# A minibinder against a Nicotiana tropinone reductase homolog

The starting design, a 67-residue minibinder, sat with both helices and its third strand against a Nicotiana protein, tropinone reductase homolog At5g06060-like isoform X2. All structures and binding effects described here came from computation rather than measurement.

Target: MEKASSAFDGKLNILINNVGTSITVEYTTEDYAHIFATNYESSFHLCQIAHPLLKASGAGIIVFNSSASSLVHVSGTSIYRPTKAAMNQLTRHLACEWAKDGIRVNGVVPWFINTPLVEHLVKDKTFLDGLMSRTPLKRPGEVEEVSSLVAYLCLPAASYITGQVIVVDGGFTICGFQFQRPEF

Starting binder: SSSGEIIPADVVFVASRVTPAIRAQAEHDARAMGEEDYLVVTSDRFEELVKEGRLKPNVRPIIFLQQ

Backbone model:
Amino acid sequence: MEKASSAFDGKLNILINNVGTSITVEYTTEDYAHIFATNYESSFHLCQIAHPLLKASGAGIIVFNSSASSLVHVSGTSIYRPTKAAMNQLTRHLACEWAKDGIRVNGVVPWFINTPLVEHLVKDKTFLDGLMSRTPLKRPGEVEEVSSLVAYLCLPAASYITGQVIVVDGGFTICGFQFQRPEF
Amino acid sequence: SSSGEIIPADVVFVASRVTPAIRAQAEHDARAMGEEDYLVVTSDRFEELVKEGRLKPNVRPIIFLQQ
């Protein structure tokens, strides 16, 4: 059983136990409210600060960088991931409300992207096989595959694209259970 | 007069923290856009720059929200 790393007092107010004893992750109603307000409100606040500038530009553009965990559960992710799902709806909301001001708002949702920080995971055959079993394109994405989408969304050619939450995931989020041999 | 000296950035990348990974991602994005004049700033710094009138009137900020 792994130990919780937290700012709590060491009585392990947050303890995850996978061996059958009761575990309580004590997120009070106040804790949930705080996490949601902090993550969601700060993002909305930033957009509000940017709004006059984006409106004045005549062709303002916002791109949110989100995560596949905003769409589906991914093991080992924290409870703040639901706030990322709320950001996806904020994207749609602002796109509609700020269209009159010439502002487009979209989000990109990458899955696993090959960066220096995850190089050791890509070299781990067990991890890589697990990733490939769940990803139709059978590989991590590359940074350029995300950056090219961000760049395109900022071009005049993308001027009719707003309110979209666009997944760059090699098919991960839309691929369900797969039999070991797809002979059905 | 000149207290609002304008930063010559055409694109602004905003993140909760500006790590080496965030700077690298911004560089890749800027390169893909063909932009050489860009800023990478924290949310707090972005707010300061806007309030101080330090950004170009026609800048089109790109807001990154870290995961």

The binder's first helix lay along the target helix bearing Val143, Ser147 and Ala151, while its second helix and the following loop covered target Ile49, Ala50 and Leu53. Its third strand ran beside the target strand from Ile61 to Asn65, and binder Leu65 reached target Met87 just beyond. Every change below was made in the binder, and the starting design was the first running best.

## The third strand and the surrounding contacts

Ile63Thr made predicted affinity far lower. Binder Ile63 had packed against target Leu46, and with threonine there was no reliable model of the complex. Threonine keeps the branched shape but is smaller and polar, which probably suited this greasy spot poorly.

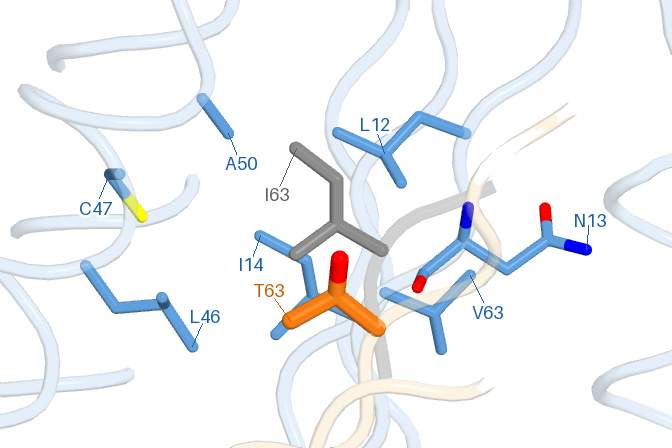
Ile63Thr near target Leu46, Cys47 and Val63, with the old side chain gray, the new one orange and target residues blue. Throughout, dashed lines are the polar contacts of just the one model drawn; some don't hold up in repeat predictions, and the text doesn't count them.

Leu65Gln was expected to hurt binding. The leucine had rested on target Ser43, Phe64 and Met87. In a shifted pose, glutamine kept Met87, reached target Lys84 and hydrogen-bonded to target Ser66 and the Asn65 backbone, but left Ser43 and Phe64. The polar contacts apparently did not repay the lost hydrophobic packing.

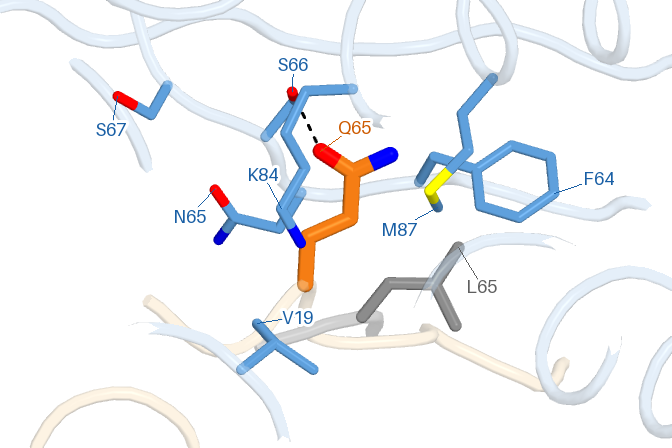
Leu65Gln among target Phe64, Asn65, Ser66, Lys84 and Met87.

With Gln25Thr + Phe46Tyr + Pro57Glu, predicted affinity decreased sharply, and the binder could not be placed with confidence. Binder Gln25 had hydrogen-bonded to target Ser147, binder Phe46 had covered target Ile49 and Ala50, and the proline had only grazed the target. A shortened polar side chain or a hydroxyl on a hydrophobic patch could have been costly, but the changes were not separated.

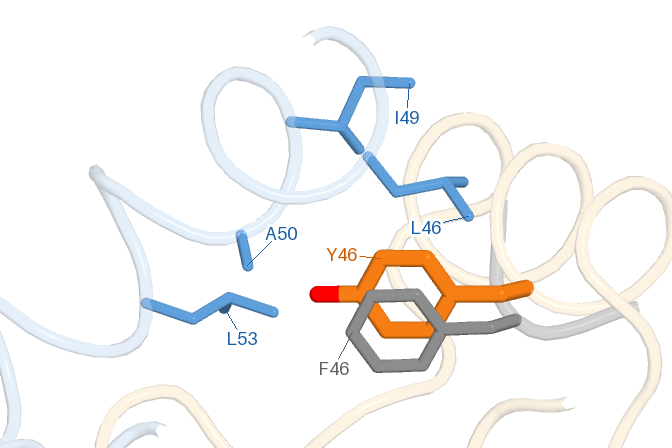
Phe46Tyr beside target Leu46, Ile49, Ala50 and Leu53.

Leu65Gln + Gln66Asp gave a much lower predicted affinity, with no dependable pose. Binder Gln66 had only brushed target Lys84. Since Leu65Gln alone had cost less, the aspartate seemed to add to the damage, despite the nearby positive charge.

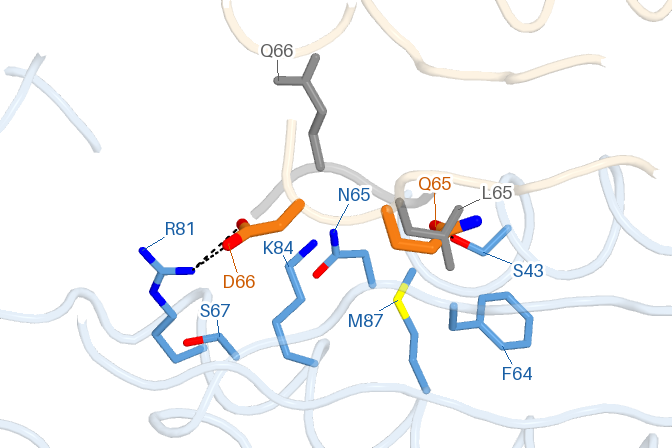
Leu65Gln + Gln66Asp near target Phe64, Arg81, Lys84 and Met87.

## The first helix near target Ser147

Predicted affinity decreased with Ala32Thr. Alanine had sat against target Ser147, and threonine also touched target Ser148 and Ala151. The pose moved, however, and binder Val14 and Ile63 both lost target Leu46. A side chain branching so near the backbone may have fitted badly between the helices.

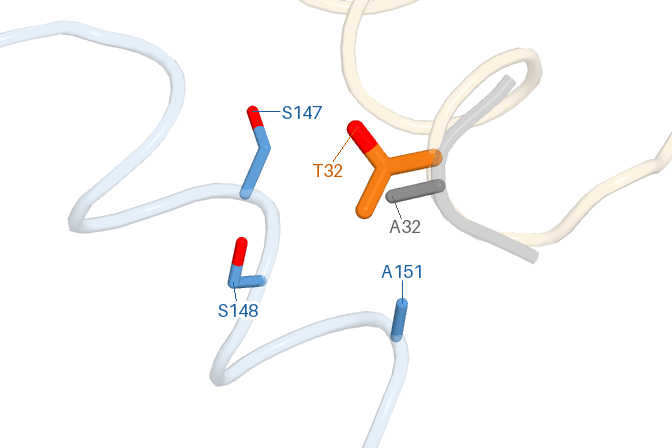
Ala32Thr facing target Ser147, Ser148 and Ala151.

His28Ala raised predicted affinity, and this design became the running best. Histidine had packed on target Val143, whereas alanine hardly reached Val143 or Ser147. The binder shifted, and its Phe46 lost target Ile49. These losses did not explain the gain, though a small, helix-favoring residue may have let the helix settle more comfortably.

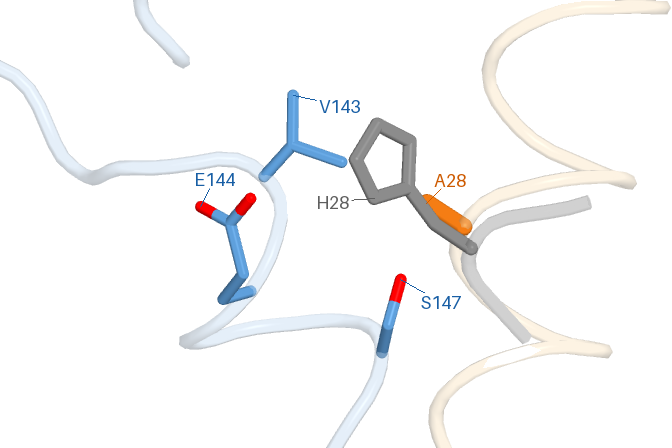
His28Ala opposite target Val143, Glu144 and Ser147.

For Ala28Thr + Pro57Ser, predicted affinity was lower. Threonine packed against target Val143 and Glu144, while serine, like the proline, merely skimmed the target. The pose shifted and binder Asp29 lost its backbone hydrogen bond to target Ser147. This fitted a preference for little bulk at binder position 28, although the loop change may have contributed.

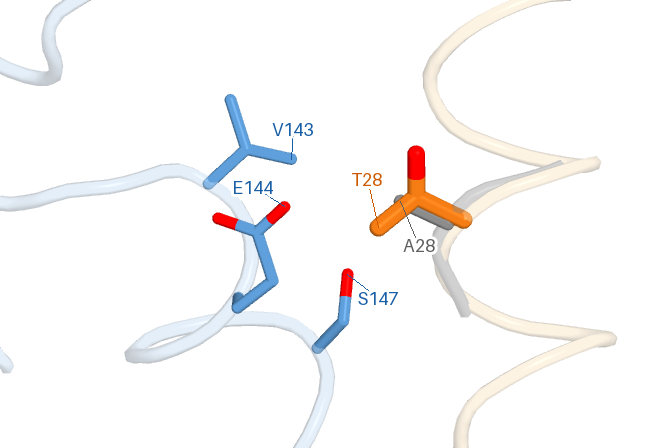
Ala28Thr next to target Val143, Glu144 and Ser147.

## The strand pairing and the start of the first helix

Ile62Val decreased predicted affinity. Binder Ile62 had packed on target Leu54 and made backbone hydrogen bonds with target Ile61 and Val63. Valine, only a carbon smaller, retained just a faint touch on Val63, suggesting that side-chain fit helped hold the strands together.

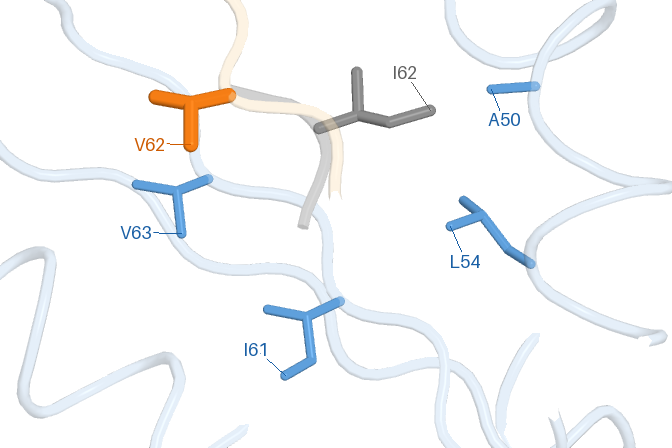
Ile62Val near target Leu54, Ile61 and Val63.

Lys51Leu + Ile62Phe + Phe64Glu was expected to hurt greatly, and it yielded no trustworthy pose. Binder Lys51 had made no lasting contact, but the other residues had both paired with the target strand. Binder Phe64 had also packed on target Leu46, Cys47, Ile62 and Phe64. Burying a charge there, or crowding the strand with a ring, could each have been responsible.

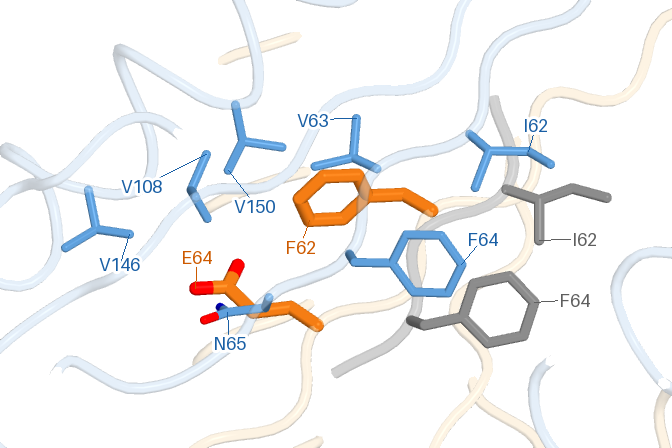
Phe64Glu and Ile62Phe laid onto the earlier design's pose, near target Ile62, Val63, Phe64 and Val150.

Predicted affinity was higher with Ala24Tyr + Pro61Leu, which joined His28Ala in the running best. Where alanine had made no stable contact, tyrosine covered target Thr115, Pro116 and Val143, and binder Gln25 gained contacts with target Val143 and Val146. The proline had scarcely touched the target, but leucine packed on target Ile62 and made backbone hydrogen bonds with target Ile61 and Val63. Binder Ile62 had previously held those partners, so the pairing seemed to have slipped by a residue. Both a broad ring and the backbone NH that proline lacks plausibly helped.

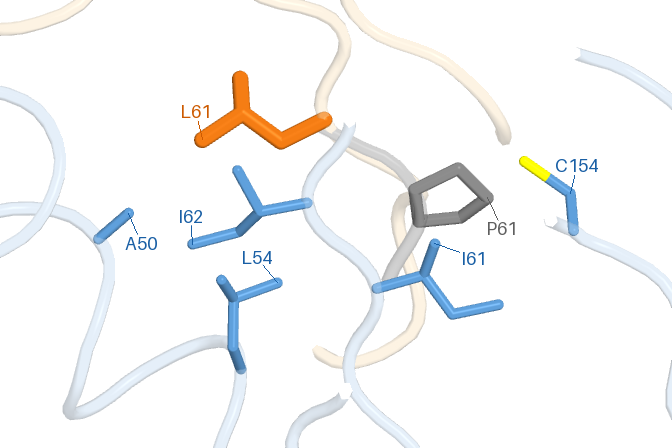
Pro61Leu beside target Leu54, Ile61 and Ile62.

Pro20Gln + Asp29Thr + Ile63Leu lowered predicted affinity. Glutamine packed more fully on target Leu117, and leucine kept the strand pairing while adding target Leu46 and Ile62. Threonine still touched target Ser147 and Val150 but lacked the aspartate's hydrogen bonds to Ser147, and binder Gln25 lost target Val143 and Val146. Those losses along the helix were a plausible cause, though no change was tested alone.

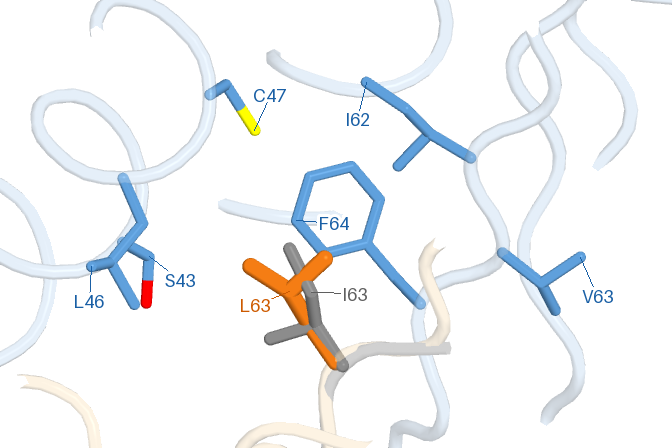
Ile63Leu among target Leu46, Ile62, Val63 and Phe64.

## The loop and the helix contacts

Lys56Tyr left predicted affinity about the same and was not kept. Either side chain only brushed target Leu53, so the ring apparently found little to cover. Elsewhere, binder Phe46 replaced binder Ser43 against target Leu46, and binder Arg31 lost a salt bridge to target Glu144, as did binder Ala28 its backbone hydrogen bond to target Ser147.

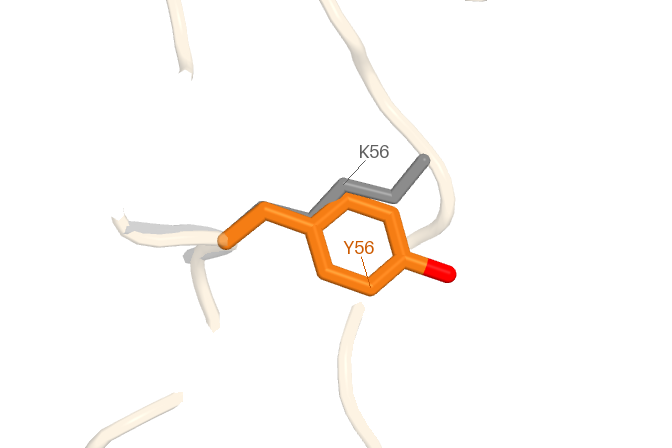
Lys56Tyr, with no target residue close enough to be drawn.

Gln25Met + Thr42Ser + Asn58Gly increased predicted affinity, and all were carried into the running best. Methionine gave up the glutamine's hydrogen bonds to target Val143 and Ser147 but packed between target Ala68 and Val143, and binder Ile22 also reached Ala68. Binder position 42 stayed out of steady contact, and the glycine made only glancing contact. A flexible hydrophobic side chain in that nonpolar niche was the likeliest benefit, outweighing a few contacts lost elsewhere, but it was not isolated.

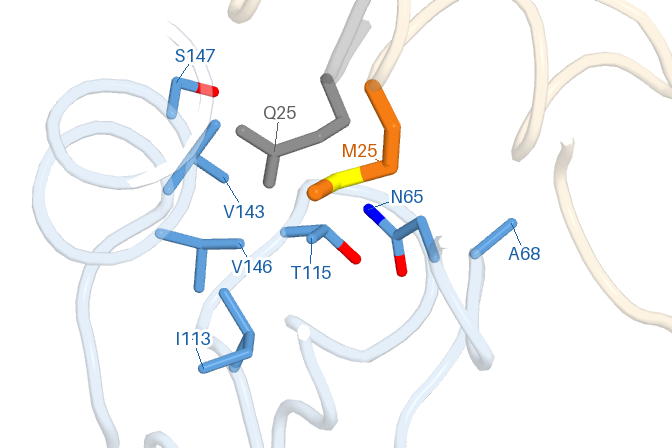
Gln25Met among target Ala68, Val143, Val146 and Ser147.

Predicted affinity fell steeply with Tyr24Phe + Leu61Pro. Phenylalanine kept the tyrosine's contacts with target Thr115, Pro116 and Val143. Proline touched target Ile61 but lost the backbone hydrogen bonds to it and to Val63; the pose shifted, and binder Ile22 left target Ala68. Broken strand pairing looked the more likely cause, though a role for the tyrosine hydroxyl was not excluded.

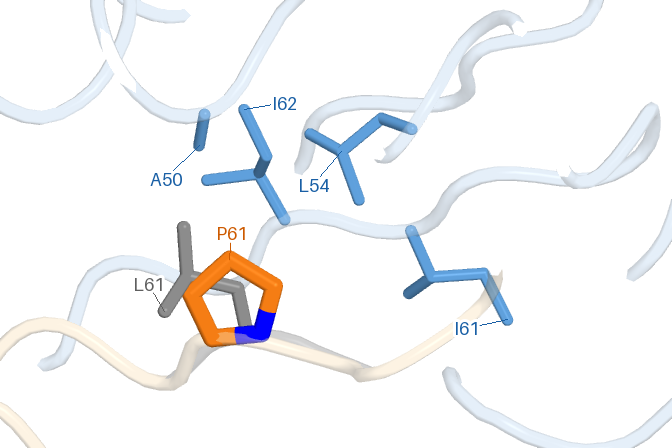
Leu61Pro near target Leu54, Ile61 and Ile62.

With Ala32Glu + Gly58Met + Val59Glu, predicted affinity was essentially unchanged, and the running best stood. Glutamate at binder position 32 added a hydrogen bond to target Ser148, and methionine packed on target Leu53 and Leu54. Binder position 59 traded packing on Leu53 for a backbone hydrogen bond with target Ile61. Gains and losses may have cancelled; in this combination, at least, position 32 tolerated a longer side chain.

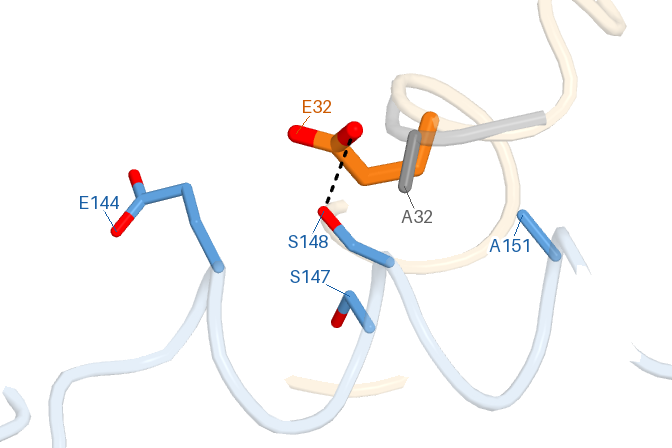
Ala32Glu facing target Glu144, Ser147, Ser148 and Ala151.

## The strand side chains and the patch at target Pro116

Leu61Ile + Leu65Glu was expected to hurt. Isoleucine preserved the strand pairing but packed on target Leu54 instead of Ile62. Glutamate formed a salt bridge with target Lys84 yet lost target Phe64, and binder Ile22 came off target Ala68. As with glutamine earlier, a polar group seemed a poor substitute for binder Leu65, although the isoleucine may have shared the cost.

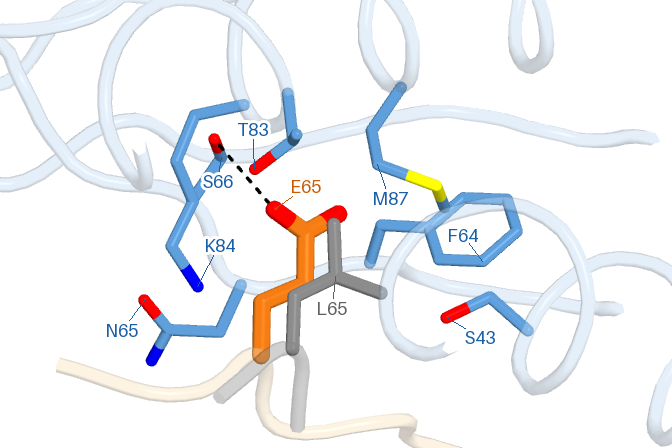
Leu65Glu among target Phe64, Ser66, Lys84 and Met87.

Ile62Tyr gave a far lower predicted affinity. Isoleucine had packed on target Val63; tyrosine did too, while also reaching target Val150 and hydrogen-bonding to target Asn65. Binder Val14 gained target Leu46, and binder Ile22 lost target Ala68. The contacts did not readily explain so large a drop, but with the valine and phenylalanine designs it suggested a narrow size preference.

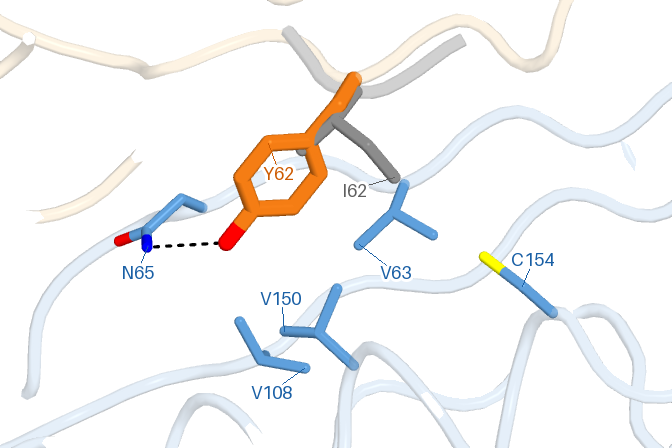
Ile62Tyr near target Val63, Asn65 and Val150.

Predicted affinity decreased with Tyr24Met. Methionine held target Thr115 and Pro116 but not Val143. Binder Ile22 lost target Ala68 and binder Pro57 lost target Leu53, while binder Gln67 gained target Tyr80. A flat ring probably spanned this patch better than a slender chain.

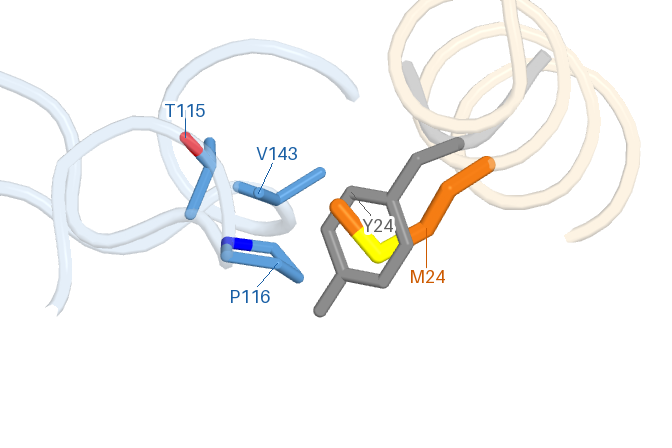
Tyr24Met against target Thr115, Pro116 and Val143.

## What the target wanted

The best design overall carried Ala24Tyr + Gln25Met + His28Ala + Thr42Ser + Asn58Gly + Pro61Leu. Its predicted affinity was far higher than the starting design's, and its interface was modelled with confidence.

Final binder: SSSGEIIPADVVFVASRVTPAIRYMAEADARAMGEEDYLVVSSDRFEELVKEGRLKPGVRLIIFLQQ

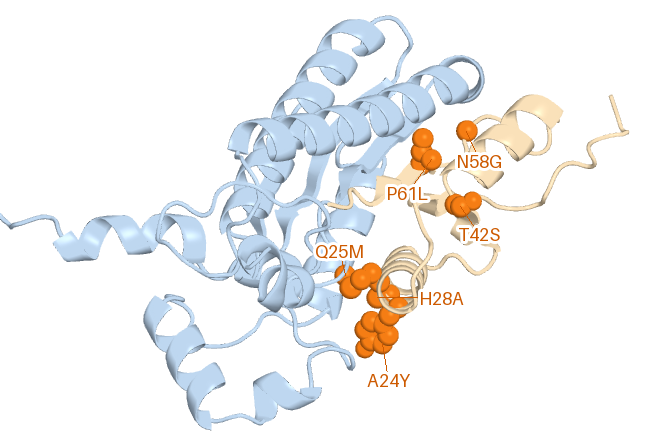
The whole final complex, with the target pale blue, the binder pale orange and side chains that differ from the start as orange spheres.

On the binder's first helix, the predictions favored tyrosine at 24 across target Thr115, Pro116 and Val143, and a small alanine at 28. Methionine at 25 against target Ala68 and aspartate at 29 hydrogen-bonding to target Ser147 were also favored, on evidence from combined changes. Binder Phe46, Leu55 and Val59 covered the hydrophobic surface at target Ala50 and Leu53, while loop position 56 appeared to matter little.

Along the third strand, the predictions favored backbone pairing with target Ile61, Val63 and Asn65, supported by hydrophobic side chains: binder Leu61, Ile62, Ile63 and Phe64, followed by Leu65 against target Phe64 and Met87. They argued against proline at binder position 61, a smaller or aromatic residue at 62, polar or charged residues from 63 to 65, and threonine at 28 or 32. An added hydrogen bond or salt bridge seldom raised predicted affinity when it came at the expense of hydrophobic fit.